# Design review: a minibinder against the heat shock protein GrpE

Target, a GrpE from environmental samples, possibly a single domain: MATTIDELNDLLEKEKQKSLRLLADYQNLEKQTIDRINARSDKIILDFLIVYEDFIRAKDAYEKEGGNVDSLNSIIKNMETILDRYEVKPIEAEGKKLDPKLHEVVQEIVNNDHEEGTIVKEIAKGYIIRDEVMKYSKVCVSKKLIKK

Starting binder, 73 residues: DDEDGDDHDFPDSILVRILRRMSEIVYDNDPHDPLLLELHSALEAIYRLVSRNDSGDVVSAFEDFLSDDDDDD

Predicted complex (target, then binder):
């Protein structure tokens, strides 16, 4: 009977739609699980970035005194290799237009040499981990003098 | 309070801060975390550098962290 064939086709279509929904649910659950694992790692990375930045400051101070920094640079490169493997990227800020998703304004500098909202100086480096901002860049932006 | 005109010290206060932060990273987290195990190579290298600088008390405190897998029984 033609009705029996139509019923089988309806059941097949319903099963296809259920399978697509289950695939979507699985993908959502997988993402949530990965997000939890990443949050744990990201906390460790954020704490390690403090060590990394302090170590660079120590290297810069020693270099200013005329010290040989080859050993320190080797250690910095090791740290950077690990950070790169975990997809840690510095935020480029200087010369860019302010993006509130990436940058935190700590000072506005009044001048007319740049378009309003242009970053003129990076005060502290920000970081992205896997396309998520973990630490905002701290920046100074240009602000135009407003006249009547 | 920092203008003694003498910058030839490797800044011991920065190294002490680095070593204490590294110790916090280890104690606040699962010692078997894969990322922490990867970081161990960098932390060990920093420790060796500091040991060459003879920062006694800080070096001793940090040695406990680096030698936790040196147990031969």
């Amino acid at each position: 009977m033609a009705t029996t064939i139509d019923e089988l086709n309806d059941l097949l279509e319903k099963e296809k739609q259920k399978s697509l929904r289950l695939l979507a649910d699985y993908q959502n659950l997988e993402k949530q699980t990965i997000d939890r694992i990443n949050a744990r790692s990201d906390k460790i990375i954020l704490d390690f970035l403090i060590v990394y930045e302090d170590f660079i400051r120590a290297k810069d101070a020693y270099e200013k005194e005329g010290g040989n920094v080859d050993s320190l640079n080797s250690i910095i490169k090791n740290m950077e290799t690990i950070l790169d493997r975990y997809e840690v990227k510095p935020i480029e800020a200087e010369g860019k237009k302010l993006d509130p998703k990436l940058h935190e304004v700590v000072q506005e500098i009044v001048n007319n040499d740049h378009e309003e909202g242009t970053i003129v100086k990076e005060i502290a480096k920000g970081y992205i981990i896997r396309d998520e901002v973990m630490k905002y860049s701290k920046v100074c932006v240009s602000k135009k003098l407003i006249k009547k | 309070d920092d203008e003694d005109g003498d910058d030839h010290d490797f800044p011991d206060s920065i190294l002490v801060r680095i070593l204490r932060r590294m110790s916090e990273i280890v104690y606040d987290n699962d010692p078997h975390d894969p990322l922490l195990l990867e970081l161990h190579s960098a932390l060990e290298a920093i420790y060796r550098l500091v040991s060459r600088n003879d920062s006694g008390d800080v070096v001793s405190a940090f040695e406990d962290f680096l030698s936790d897998d040196d147990d031969d029984d």

The site is helical. The target's Ile44, Ile45, Phe48, Val51, Phe55, Leu72, Ile75, Met79 and Ile82 form a hydrophobic surface, bordered by Asp47, Asp54, Arg57, Arg85 and Tyr86. The binder lays its first two helices along it.

All structures and effects here are computed, and none has been confirmed by experiment. Every mutation is in the binder, and each variant is compared with the parent, the best design up to that point.

## p.Met22Ile, p.Glu38Lys, p.Leu39Phe and p.Ala42Ser

Binder Met22 rests on target Val51, and Leu39 on target Phe48 and Ile82. Binder Glu38 forms a salt bridge with target Arg85 and a hydrogen bond with Tyr86, while Ala42 only grazes the surface around target Met79. Together, these mutations are predicted to weaken binding greatly.

No reliable bound arrangement emerges. Lysine may be repelled by target Arg85 and phenylalanine may crowd Phe48, but the individual effects cannot be separated.

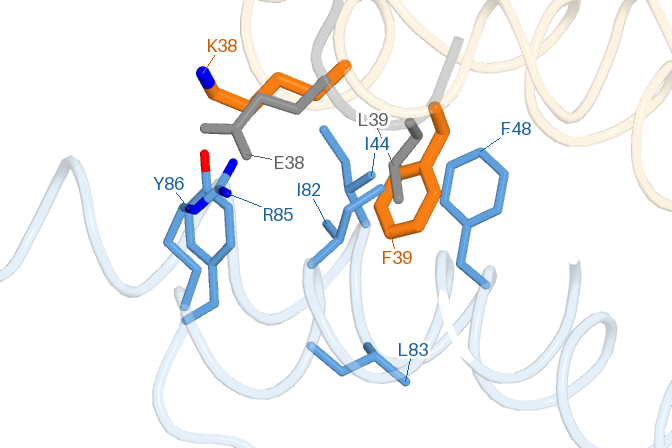
Binder p.Glu38Lys and p.Leu39Phe near target Phe48, Ile82, Arg85 and Tyr86, with old side chains gray, new ones orange and target residues blue. Only one of the repeated predictions is pictured each time, with dashes for its possible hydrogen bonds; the text counts only contacts that most of the models share.

## p.Asp7Glu, p.Asp9Ile, p.Phe10Ile and p.Leu39Arg

Binder Asp7 has no lasting contact, Asp9 brushes target Glu65, and Phe10 lies on target Ala58. Binder Leu39 sits against target Phe48 and Ile82. This variant likely binds far more loosely than the parent.

Its placement is uncertain. Burying arginine's charge among hydrophobic side chains is a plausible cause, though the other mutations may contribute.

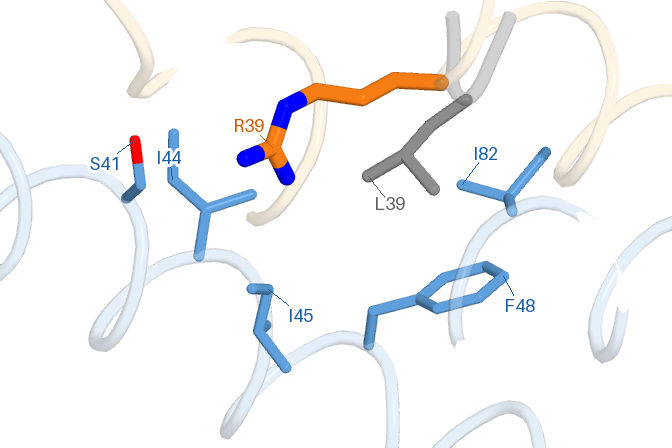
Binder p.Leu39Arg, overlaid on the parent's pose, near target Ile44, Phe48 and Ile82.

## p.Met22Lys, p.Leu35Ser, p.Glu38Gln and p.Leu39Trp

Binder Leu35 nestles among target Ser41, Ile44, Ile45 and Tyr86. Binder Met22, Glu38 and Leu39 meet target Val51, Arg85 and Phe48, respectively. Swapped into the parent, the set severely impairs predicted binding.

The model finds no convincing complex. Serine removes hydrophobic surface, lysine brings charge to a nonpolar contact and tryptophan needs much more room, so several explanations are possible.

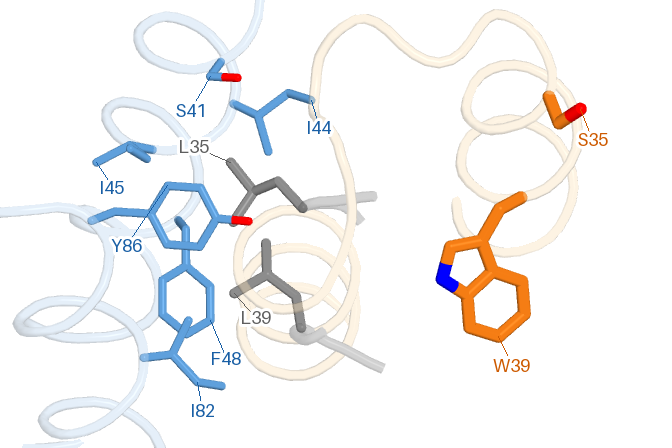
Binder p.Leu39Trp and p.Leu35Ser, overlaid on the parent's pose, near target Ile44, Ile45, Phe48, Ile82 and Tyr86.

## p.Asp9Asn and p.Leu35Tyr

Consider this pair, which replaces binder Asp9, at the fringe near target Glu65, and Leu35, against target Ile44, Ile45 and Tyr86. It is expected to worsen binding sharply.

The binder has no dependable position. Since its Asp9 hardly engages the target, the likelier cause is that tyrosine fits poorly where leucine sat.

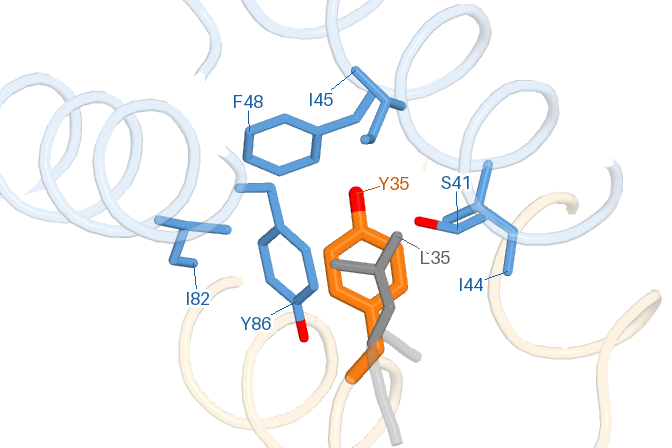
Binder p.Leu35Tyr near target Ser41, Ile44, Ile45 and Tyr86.

## p.Glu38Gln

Binder Glu38 pairs with target Arg85 and hydrogen-bonds to Tyr86. Glutamine has nearly the same shape without the charge. The variant is likely much looser than the parent.

No trustworthy pose remains. This mutation stands alone, which suggests that the starting interface relies on the salt bridge, at least with its present packing.

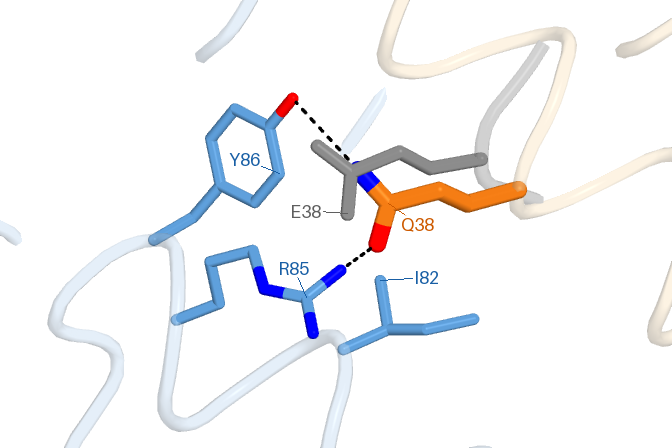
Binder p.Glu38Gln near target Ile82, Arg85 and Tyr86.

## p.Ala42Val

Binder Ala42 falls just short of packing against target Phe48, Ile75, Asn78, Met79 and Ile82. Swapped into the parent, valine boosts predicted binding, and this variant becomes the parent.

Val42 packs on target Met79, probably filling space that alanine left empty. Elsewhere, binder Met22 reaches target Phe48, Asp30 pairs with target Arg40, and the Leu35 backbone hydrogen-bonds to target Tyr86. The bridge from binder Arg17 to target Asp54 is lost.

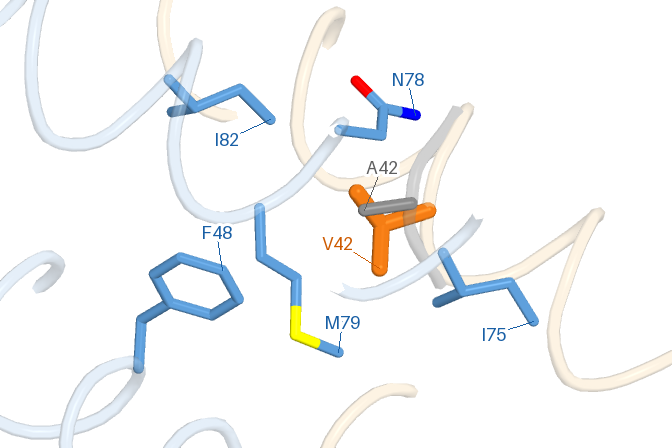
Binder p.Ala42Val near target Phe48, Ile75, Asn78, Met79 and Ile82.

## p.His8Ala, p.Met22Leu, p.Glu38Leu and p.Phe62Leu

Binder His8 and Phe62 make no consistent target contact. Binder Met22 now spans target Phe48 and Val51, and Glu38 engages target Ile82, Arg85 and Tyr86. The combination is predicted to worsen binding greatly.

The complex cannot be modelled with confidence. The cause could lie at either interface position, or in the binder's own fold, which Phe62 may support.

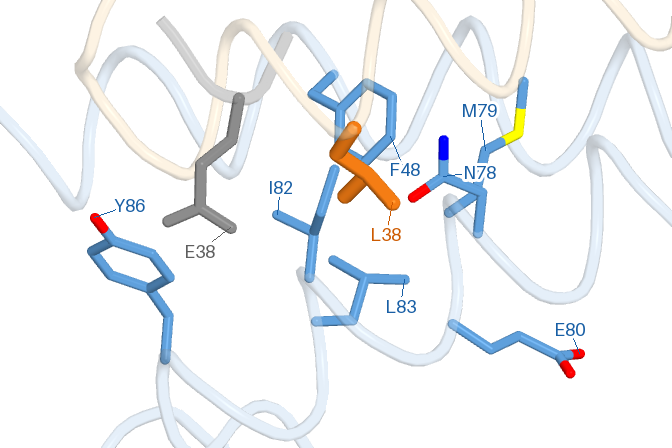
Binder p.Glu38Leu, overlaid on the parent's pose, near target Phe48, Met79, Ile82 and Tyr86.

## p.Glu38Arg and p.Val42Asp

Binder Glu38 is paired with target Arg85, and Val42 lies on target Met79. The variant likely binds far more weakly than the parent.

No clear docking position is found. Arginine would face a like charge, and aspartate would lose water on a hydrophobic patch. Either could account for the result.

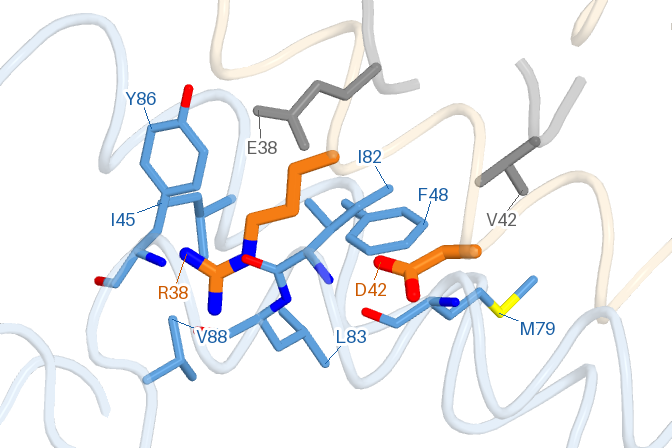
Binder p.Glu38Arg and p.Val42Asp, overlaid on the parent's pose, near target Phe48, Met79, Ile82 and Tyr86.

## p.Ile18Trp, p.Arg21Ile, p.Ile25Gln and p.Asp33Tyr

Binder Ile18 touches target Asp54 and Phe55, Arg21 touches target Val51, and Ile25 touches target Asp47. Binder Asp33 skims target Arg40, Ser41 and Ile44. In the parent, these mutations badly impair predicted binding.

The binder shifts. Its Trp18 and Tyr33 find no stable partner, Ile21 moves to target Asp47, and Gln25 only brushes target Arg40. Binder Met22 leaves target Phe48 and Val51. Tryptophan may be too bulky to let the first helix seat as before.

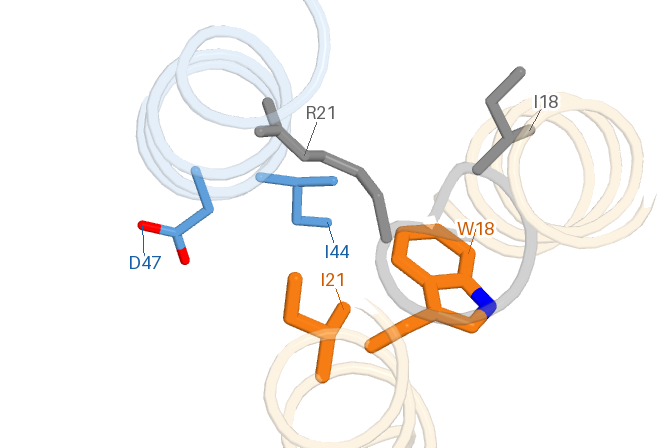
Binder p.Ile18Trp and p.Arg21Ile near target Ile44 and Asp47, with the old binder overlaid on the new pose.

## p.Glu38Gln and p.Ala61Leu

Consider this pair, in which binder Glu38 engages target Ile82, Arg85 and Tyr86, and binder Ala61 has no regular contact. It leaves predicted binding about the same, and the parent stays.

Gln38 keeps the packing and hydrogen-bonds to target Arg85 and Tyr86, while Leu61 stays off the target. The same glutamine was very costly earlier. Binder Val42 may now steady the interface enough to make the charge dispensable, although a role for Leu61 is not excluded.

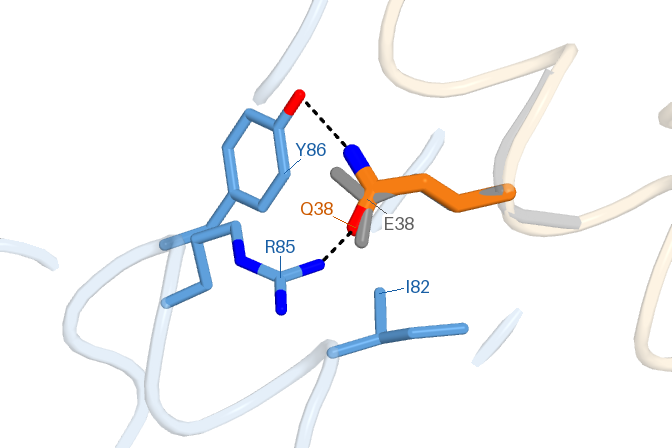
Binder p.Glu38Gln near target Ile82, Arg85 and Tyr86.

## p.Pro11Ala and p.Leu49Phe

Binder Pro11 has no persistent contact in this parent, and Leu49 lies on target Leu72 and Ile75. The variant is likely tighter than the parent and replaces it.

Phe49 covers target Ser71 and Leu72, and Ala11 lightly meets target Ala58, Ala61 and Tyr62. The ring may cover this edge of the site better, and removing proline may regularize the first helix. Neither mutation is tested alone.

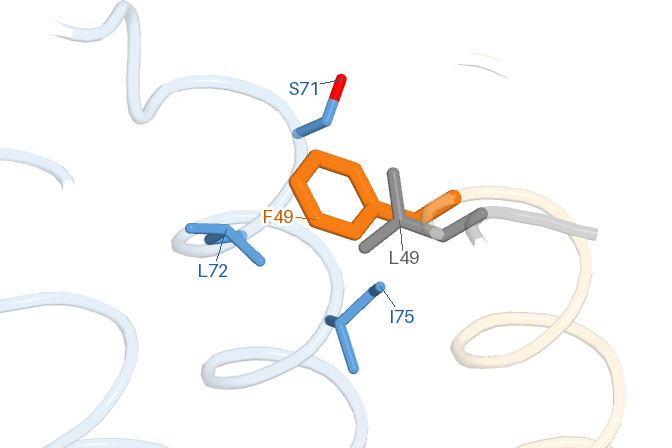
Binder p.Leu49Phe near target Ser71, Leu72 and Ile75.

## p.Glu38Leu

Binder Glu38 now packs on target Ile82 and bridges to Arg85. Swapped into the parent, leucine barely alters predicted binding, and it is not kept.

Leu38 packs against both target residues, so nonpolar contact apparently compensates for the lost salt bridge. This casts suspicion on the mutations that accompanied it earlier, though the parent has also changed.

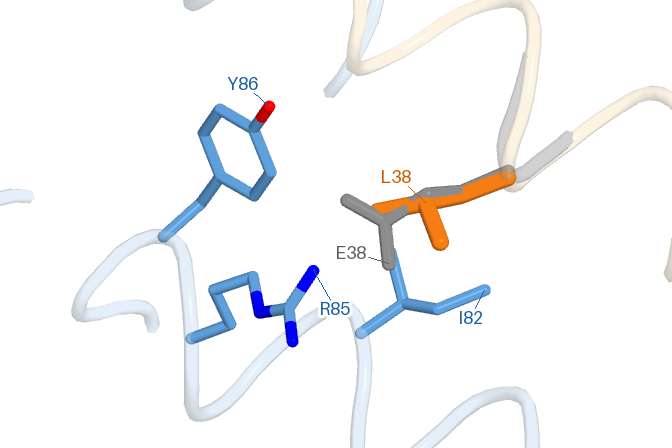
Binder p.Glu38Leu near target Ile82, Arg85 and Tyr86.

## p.Asp7Gly, p.Ile14Met, p.Leu37Arg and p.Glu63Arg

Binder Asp7 lies against the like charge of target Glu65, and Ile14 touches target Asp54, Arg57 and Ala58. Binder Leu37 and Glu63 have no steady partners. The set is expected to leave binding roughly unchanged, and the parent stays.

The Gly7 backbone hydrogen-bonds to target Glu65, Met14 retains only target Asp54, and neither new arginine engages. Relief of repulsion may offset thinner packing.

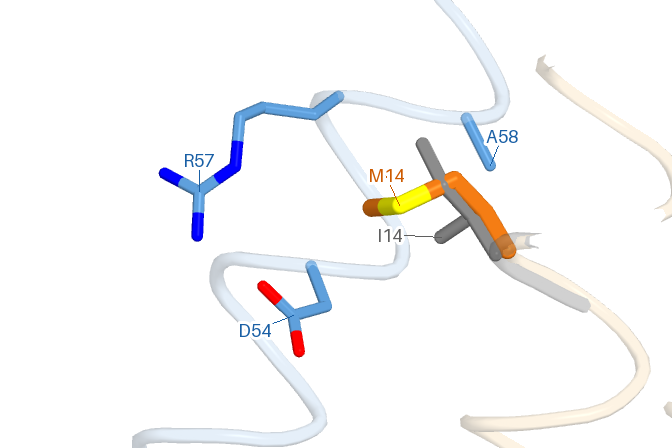
Binder p.Ile14Met near target Asp54, Arg57 and Ala58.

## p.Arg17Lys, p.Ile25Val, p.Leu39Ala and p.Phe49Leu

Binder Arg17 again bridges to target Asp54, and Ile25 rests on target Asp47. Binder Leu39 meets target Phe48 and Ile82, and Phe49 covers target Ser71 and Leu72. This variant is likely far looser than the parent.

Lys17 loses the bridge, and Ala39 scarcely reaches target Phe48. Val25 keeps its contact, while Leu49 moves to target Ile75. Smaller side chains probably leave the interface underpacked, but no single one can be blamed.

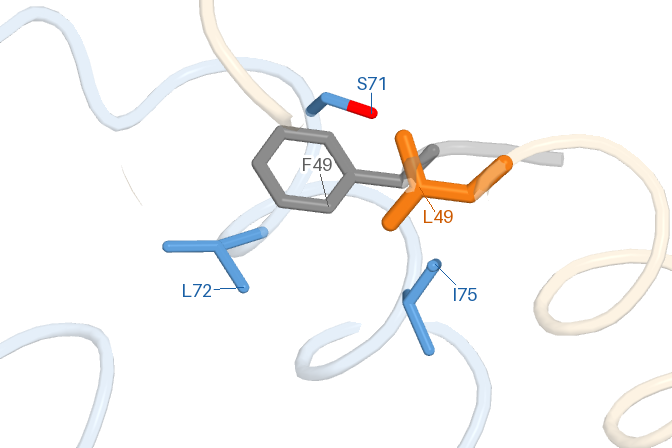
Binder p.Phe49Leu near target Ser71, Leu72 and Ile75.

## p.Leu39Ile

Binder Leu39 lies between target Phe48 and Ile82. Swapped into the parent, isoleucine makes little difference to predicted binding and is not carried forward.

Ile39 keeps target Phe48 but gives up Ile82. Similar size and hydrophobicity seem sufficient here, whereas every variant with a bulkier, smaller or charged replacement fared far worse, always alongside other mutations.

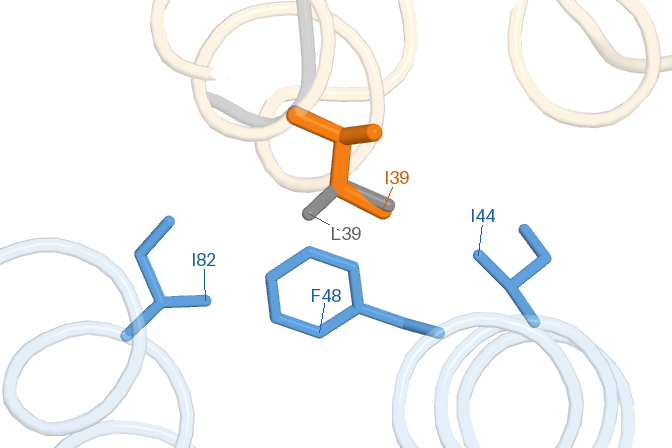
Binder p.Leu39Ile near target Ile44, Phe48 and Ile82.

## p.Leu15Asn, p.Arg21Gly, p.Glu38Gly and p.Ala45Asn

Binder Leu15 packs on target Phe55 and Ala58, and Arg21 on target Val51. Binder Glu38 meets target Ile82 and Arg85, and Ala45 meets target Ile75. Together, the mutations are predicted to worsen binding greatly.

Asn15 disengages and both glycines make only glancing contact, while Asn45 stays on target Ile75. Lost packing is a likely cause, and glycine also tends to destabilize helices.

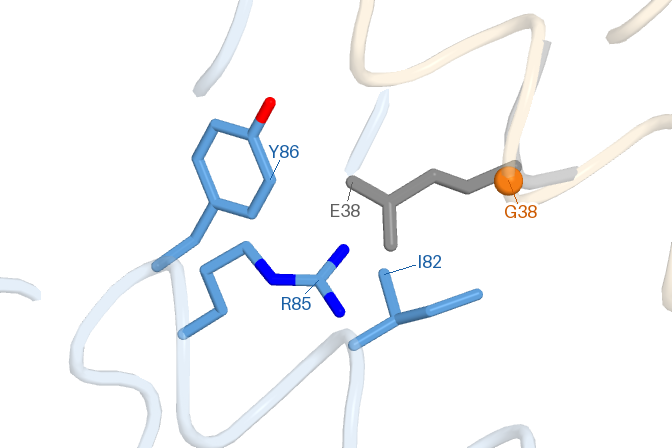
Binder p.Glu38Gly near target Ile82, Arg85 and Tyr86.

## p.Ile18Thr, p.Leu36Ile, p.Ala45Asp and p.Asp54Leu

Binder Ile18 sits on target Val51, Asp54 and Phe55. Binder Leu36 touches target Ile44, and Ala45 touches target Ile75. The binder's own Asp54, in a loop, has no settled contact. The variant is likely tighter than the parent and takes its place.

Thr18, Ile36 and Asp45 keep their predecessors' partners, and Leu54 just brushes target Tyr62. These contacts do not explain the gain, and no mutation is isolated.

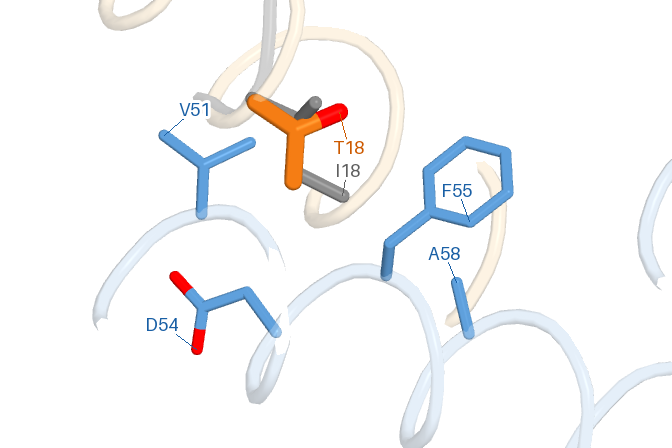
Binder p.Ile18Thr near target Val51, Asp54, Phe55 and Ala58.

## The resulting design

The best design overall: DDEDGDDHDFADSILVRTLRRMSEIVYDNDPHDPLILELHSVLEDIYRFVSRNLSGDVVSAFEDFLSDDDDDD

It carries p.Pro11Ala, p.Ile18Thr, p.Leu36Ile, p.Ala42Val, p.Ala45Asp, p.Leu49Phe and p.Asp54Leu. It is predicted to bind far better than the starting binder, with a confidently modelled interface.

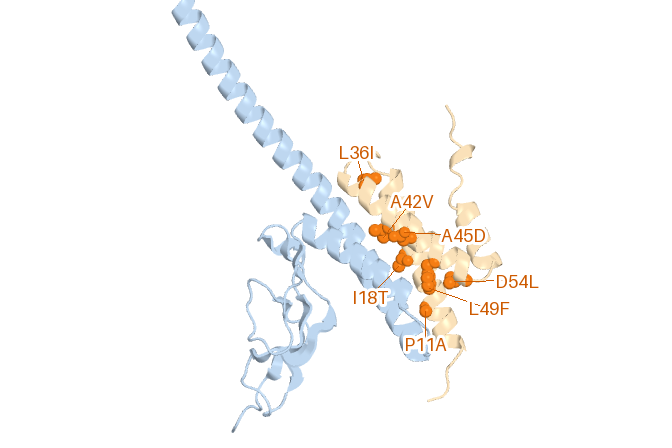
The whole final complex, with the target pale blue, the binder pale orange and side chains that differ from the start as orange spheres.

## What this target wants

The predictions favor medium-sized hydrophobic side chains along the binder's second helix: leucine at 35 against target Ile44, Ile45 and Tyr86, leucine or isoleucine at 39 against target Phe48, and valine at 42 against target Met79. That valine is the only gain traced to a single mutation. Binder Ile46 meets target Phe55, and phenylalanine at 49 appears to suit target Ser71 and Leu72.

On the first helix, the favored design has Ala11 against target Tyr62, Leu15 on target Phe55, a compact branched residue at 18, and Met22 across target Phe48 and Val51. Binder Arg17 and Glu38 complement target Asp54 and Arg85. Glutamate is the most dependable choice at 38, although glutamine and leucine are tolerated in improved parents.

The predictions disfavor positive charge at binder position 38, charge at 22, 39 or 42, large rings at 18, 35 or 39, and shrinking interface residues to glycine, alanine or serine. These cautions come from combined mutations, so each is an inference about its position.